Biochemist: The target is Protein takeout from Stomoxys calcitrans: MIFERDVHGPVSIDVTLTDVDLIGFKNMKFTAIKGFQADLSGRTELIATIPELRLKGHYKIDGQILVLPIKGEGDMEIVISGAQSNYSFDMKPNEKKGKIHAVVEHVKFNIEPDQIKFRLDNLFNGDKTLGDNINLFLNENWRELYAETKTNLLKPSSIVMKNIINSFLDNHPYEHFFE

Our starting design is a 64-residue minibinder: MEFILDKELLKESLKEFDDFRENLDPDESPRERIEKFLQMFVELHGKQIAFYLSNSSSKFGKKQ

Predicted structure:
Amino acid sequence: MIFERDVHGPVSIDVTLTDVDLIGFKNMKFTAIKGFQADLSGRTELIATIPELRLKGHYKIDGQILVLPIKGEGDMEIVISGAQSNYSFDMKPNEKKGKIHAVVEHVKFNIEPDQIKFRLDNLFNGDKTLGDNINLFLNENWRELYAETKTNLLKPSSIVMKNIINSFLDNHPYEHFFE
Amino acid sequence: MEFILDKELLKESLKEFDDFRENLDPDESPRERIEKFLQMFVELHGKQIAFYLSNSSSKFGKKQ
């Protein structure tokens, strides 16, 4: 069954995830690596492709997606196919004990999928007809769903990467990453 | 509140980086070395995202 309602409405959901696996970052292939100047000048940009990202775990959701109520708790799997991703940031010098370290204040992380496919089990207490219809709706409208949720998903991911980078930069002079 | 990282995973990854630096292949080009470093970072990024998602609740679409 296909919804005949307006699918361009807002997304208002509460989501809790547990036991999450995110599989596929190891298969990222860099297509451009720009920056990393020895004098820390300029912008660093990394461009990559990811053939497949698979998010598996347990979900609890309550709210409204576009024009549809959604409620459930169960296993889930989300498959992102043919993604292009990028990281973009500047590095600033930060001297420590006579050596030059770097620090990153902001990271822009973006990902643009070719396709997203959803499978949420046990929607509406296992009502198969409602559950199948909701999953079909999500899969037919994944582009609008991603557009409405993109910032909320990528902002935390960008901060995670910033903290990772700065942990390494704090422990190593910048020169340790060259040559 | 600040975003929470899995500190033990981060510690293990920092040690892996140190071991990598101590055992550099002298035949590798600088480009090959930096790509290996970047691969380590993005793999850690994915694992830390999974940790973040497992330990937080998210609200979408509300006045953001």

How does it sit?

Structural biologist: Its first helix lies against target S167, F168, H172 and F177. Its second runs from target F36 past Y87 and I164 to V20, and its tail pairs with the target strand around I13 and V15. All structures and binding outcomes here are computed, not measured.

Biochemist: Should the variant with L to F at position 14 bind worse than the starting design?

Structural biologist: No, it should bind about the same. The ring keeps leucine's contact with target F168 and adds S167 and N171, with no evident benefit. We keep leucine.

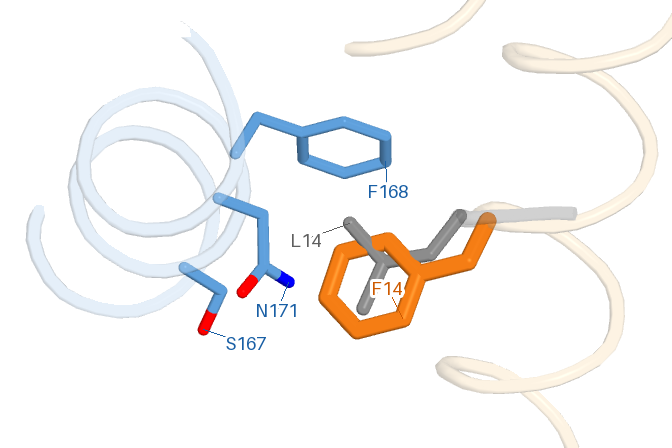
L to F at position 14 beside target S167, F168 and N171, with the old side chain gray, the new one orange and target residues blue. These views use one predicted model apiece and draw its polar contacts as dashes; the description keeps to bonds found in a majority of the models.

Biochemist: What's F to E at position 60 likely to do to binding?

Structural biologist: Likely nothing, so it isn't adopted. This tail residue loses its packing against target I13, V15, T149, N152 and L153 but keeps its backbone hydrogen bond to I13, suggesting the ring is dispensable.

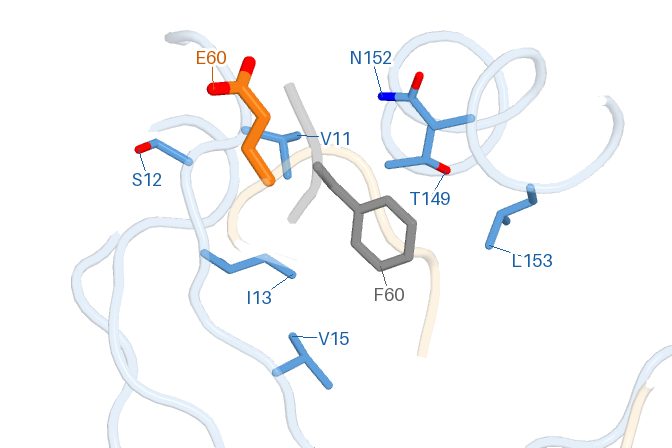
F to E at position 60, with target I13, V15 and L153.

Biochemist: If I introduce F to I at position 3, F to N at 41, S to H at 54 and S to Y at 57, does predicted binding go down?

Structural biologist: Yes, it drops sharply. Binder I3 still meets target P156 and I159, but N41 loses target F177, and the bulkier H54 and Y57 lose the serines' hydrogen bonds to target V20 and T16. The blame can't be divided.

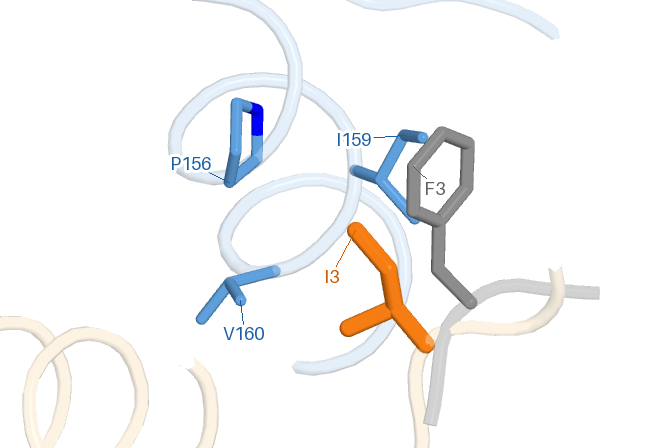
F to I at position 3, with target P156, I159 and V160.

Biochemist: Does L to N at position 44 improve predicted binding, or is it a liability?

Structural biologist: It's a serious liability. Leucine, in the second helix, rests against target I164 and F168; asparagine keeps only I164. A polar amide probably suits this greasy patch poorly, and neighbouring binder residues lose contacts too.

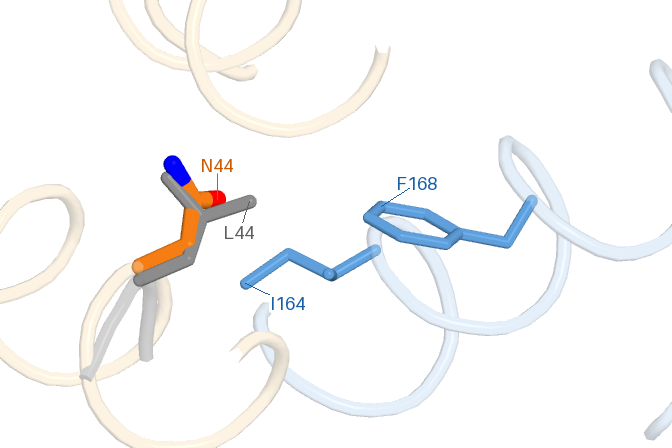
L to N at position 44, with target I164 and F168.

Biochemist: Does modelled binding survive R to K at position 21 intact?

Structural biologist: No, it weakens. Both side chains reach from the first helix to touch target H176 and hydrogen-bond to its backbone. Binder F41 loses target F177, but the local contacts don't explain the decline.

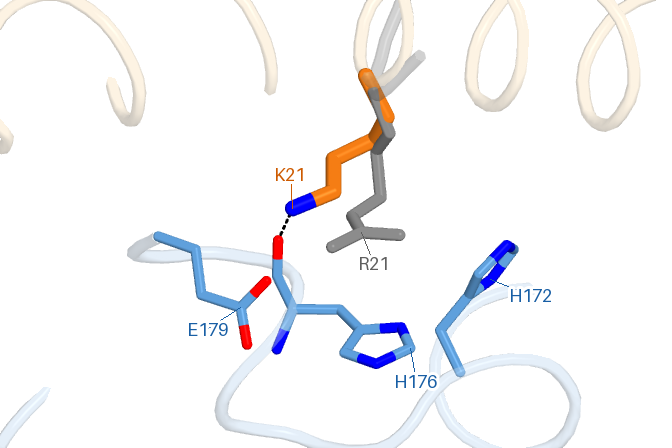
R to K at position 21, with target H172, H176 and E179.

Biochemist: Does F to W at position 17 weaken or strengthen the predicted grip?

Structural biologist: Weakens it. Either ring sits among target F168, H172 and F177, but the larger indole may displace its neighbours: binder R21 loses its hydrogen bond to target H176, and binder F41 leaves F177.

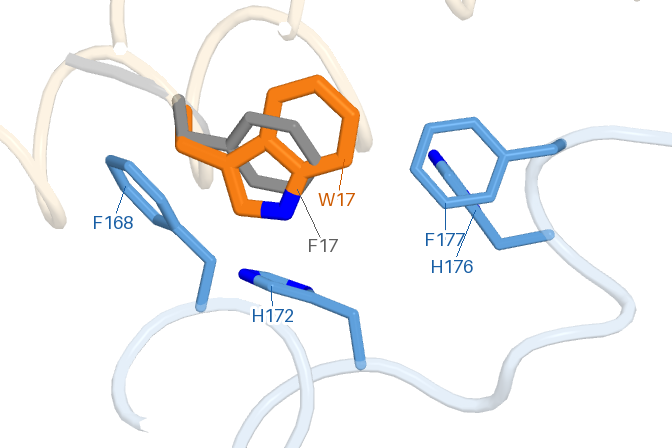
F to W at position 17, with target F168, H172 and F177.

Biochemist: Should L to M at position 53 bind worse than the best design so far?

Structural biologist: No, about the same is expected. Methionine, another flexible hydrophobe, preserves the second helix's contacts with target L17 and V20 and adds L55. Leucine stays.

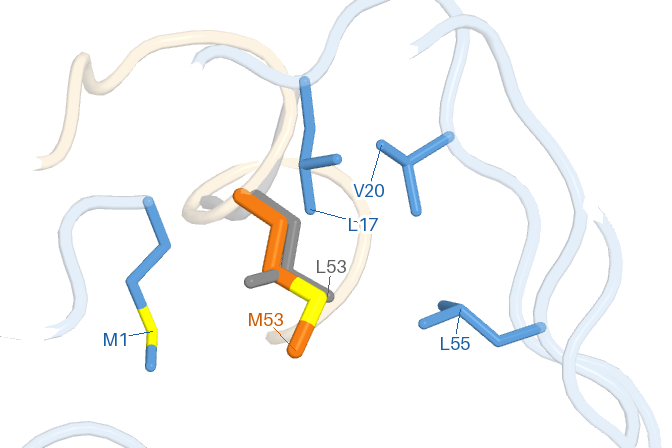
L to M at position 53, with target L17, V20 and L55.

Biochemist: What's L to E at position 38 likely to do?

Structural biologist: Likely diminish binding greatly. Leucine nestles among target F30, I33, F36 and L46, where burying a charge would presumably be costly. The variant has no reliable predicted placement, so its contacts are unknown.

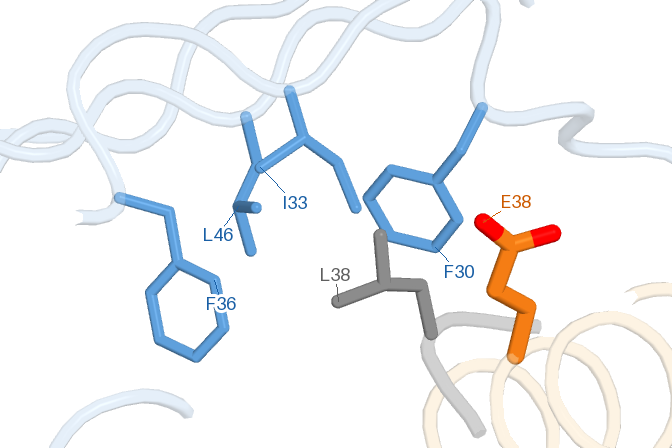
L to E at position 38, with target F30, I33, F36 and L46.

Biochemist: With F to Q at position 3, Q to D at 39, L to F at 53 and F to I at 60, does predicted binding go down?

Structural biologist: Yes, it drops. Binder Q3 lets go of target P156 and I159, and the shorter D39 loses the hydrogen bond to target K26's backbone. Binder F53 trades target L17 and V20 for L153, while I60 keeps its backbone pairing but packs less widely. No single cause is isolated.

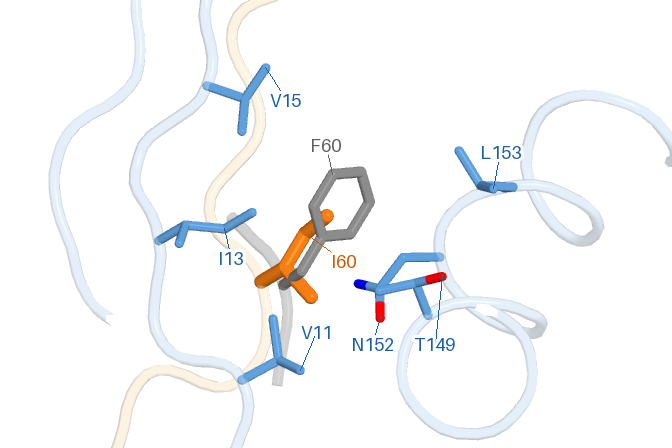
F to I at position 60, with target I13, N152 and L153.

Biochemist: Is S to P at position 58 a predicted improvement or a liability?

Structural biologist: Neither; it's neutral, and serine stays. The tail's backbone hydrogen bond to target V15 persists, presumably through the carbonyl, since proline has no amide hydrogen.

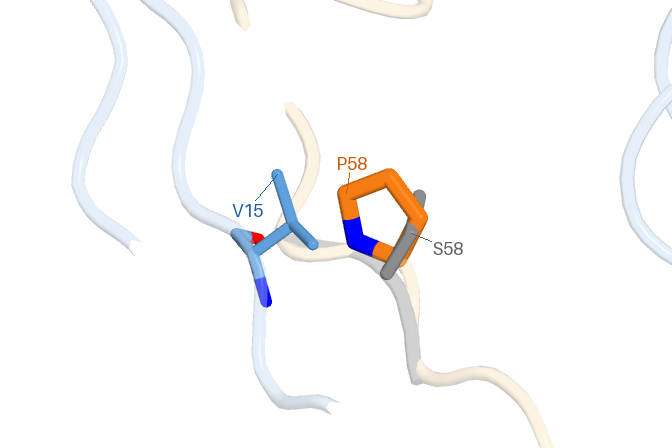
S to P at position 58, with target V15.

Biochemist: Does modelled binding survive I to L at position 34?

Structural biologist: Yes, and it improves. Early in the second helix, isoleucine touches target F36; leucine reaches F178 as well. Branching farther from the backbone may fit these rings better, and generally suits helices. This becomes the best design so far.

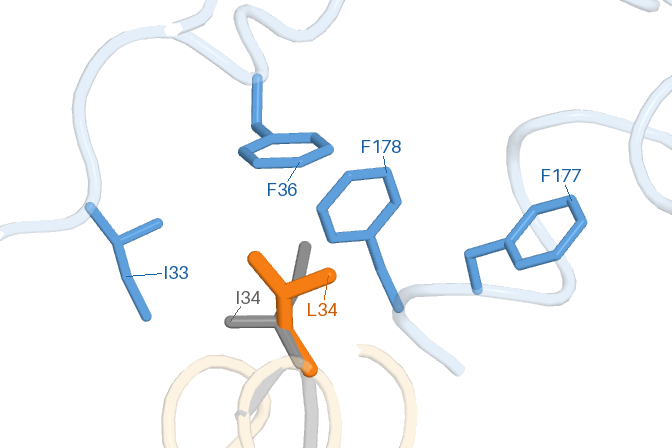
I to L at position 34, with target F36 and F178.

Biochemist: Do L to E at position 10, L to M at 14, D to S at 18 and S to N at 56 weaken or strengthen the predicted grip?

Structural biologist: Together they weaken it. Binder E10 swaps packing on target S167 for a hydrogen bond, and M14 touches S167 as well as F168. Binder S18 loses the hydrogen bond to target H172, and N56 finds no lasting partner. Any of them could contribute.

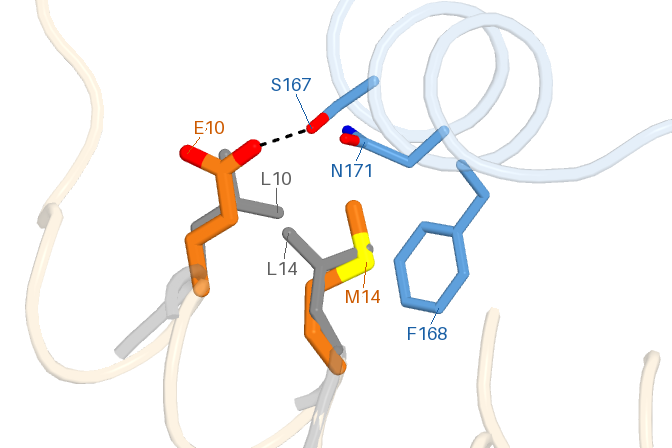
L to M at position 14 and L to E at position 10, with target S167, F168 and N171.

Biochemist: Should F to I at position 3, L to F at 14, F to E at 37 and Q to N at 64 bind worse than the best design so far?

Structural biologist: No, this variant should bind better, and all four mutations join L34. Binder F3 had drifted off the target in the L34 design; I3 rests on target P156, I159 and V160, with a backbone hydrogen bond to N163. Binder F14 again adds target S167 and N171, E37 only grazes target F177, and position 64 stays free. Binder R31 also gains hydrogen bonds to the backbone of target G35 and F36. F14 was neutral alone and I3 appeared in a much poorer variant, so credit belongs to the combination.

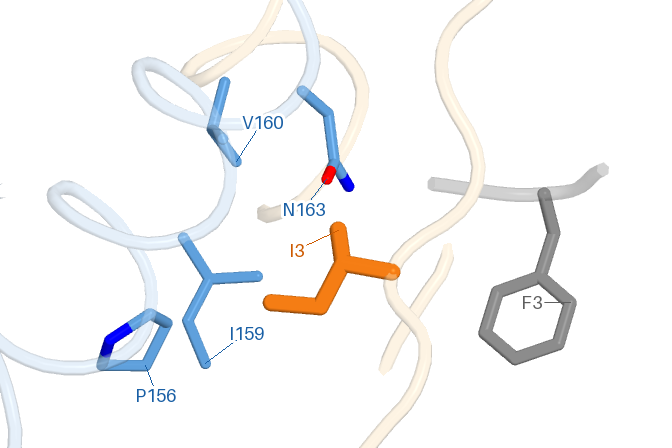
F to I at position 3, with the old binder laid onto the new pose beside target P156, I159, V160 and N163.

Biochemist: What's H to F at position 45 likely to do?

Structural biologist: Likely diminish binding severely. Midway along the second helix, both rings lie among target F25, F109, V160, M161 and I164. Only histidine hydrogen-bonds to target Y87 and the backbone of S157, so this pocket seems to need its polar nitrogens.

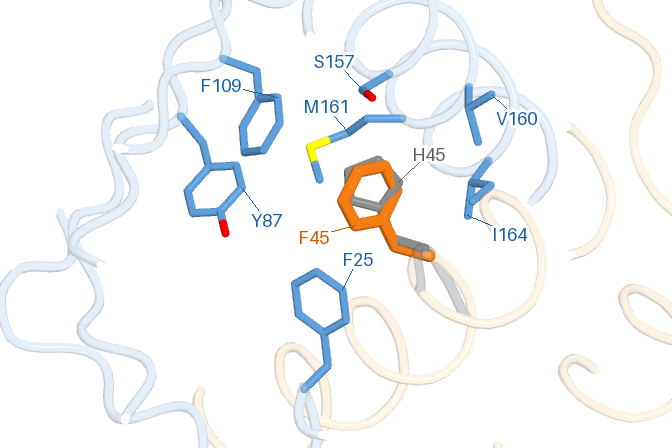
H to F at position 45, with target Y87, F109, S157 and I164.

Biochemist: If I introduce I to F at position 3, E to K at 8, P to K at 30 and Q to E at 48, does predicted binding go down?

Structural biologist: Yes, steeply. Binder F3 loses target P156 and the N163 hydrogen bond, and K30 scarcely reaches target F178, where proline rested. Binder E48 loses target V160 and puts a charge beside I164, while position 8 stays off the interface. Their effects can't be separated.

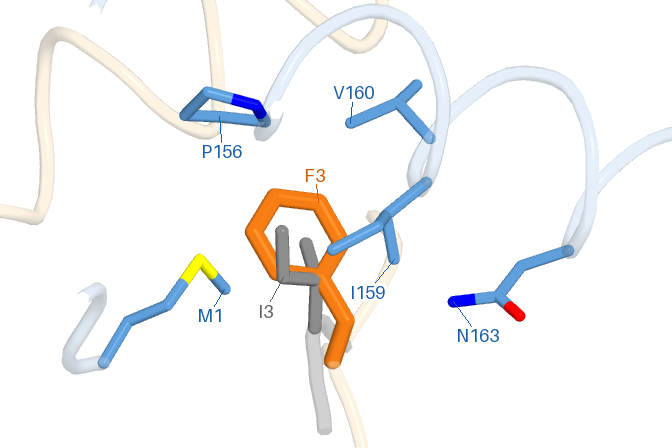
I to F at position 3, with target P156, I159, V160 and N163.

Biochemist: Which design is best overall?

Structural biologist: The one carrying I3, F14, L34, E37 and N64: MEIILDKELLKESFKEFDDFRENLDPDESPRERLEKELQMFVELHGKQIAFYLSNSSSKFGKKN

Its interface is confidently modelled, and it is predicted to bind far better than the starting design.

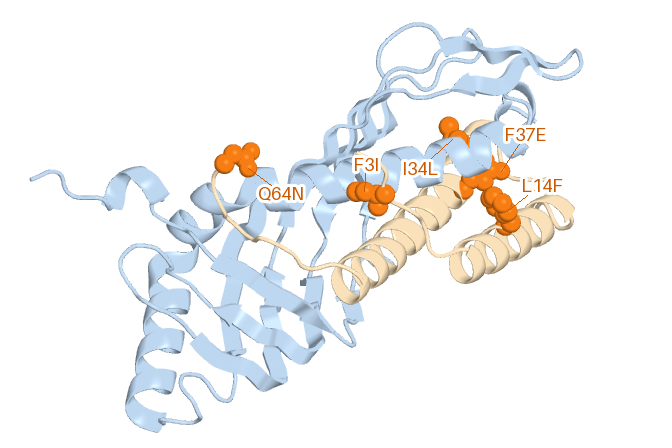
The final complex, target pale blue and binder pale orange, with side chains that differ from the start as orange spheres.

Biochemist: What does this target want from a binder?

Structural biologist: The predictions favor a hydrophobic second helix with a polar anchor: leucines at 34, 38 and 44 against the target's aromatic and aliphatic patches, and histidine at 45 hydrogen-bonding to target Y87 and S157. In the first helix they prefer phenylalanine to tryptophan at 17 and arginine to lysine at 21. I3, F14, E37 and N64 are supported only as a set. Position 53 accepts methionine, and the tail tolerates changes at 58 and 60 that preserve its backbone pairing. Avoid a charge at 38, a polar side chain at 44, and a ring that cannot hydrogen-bond at 45.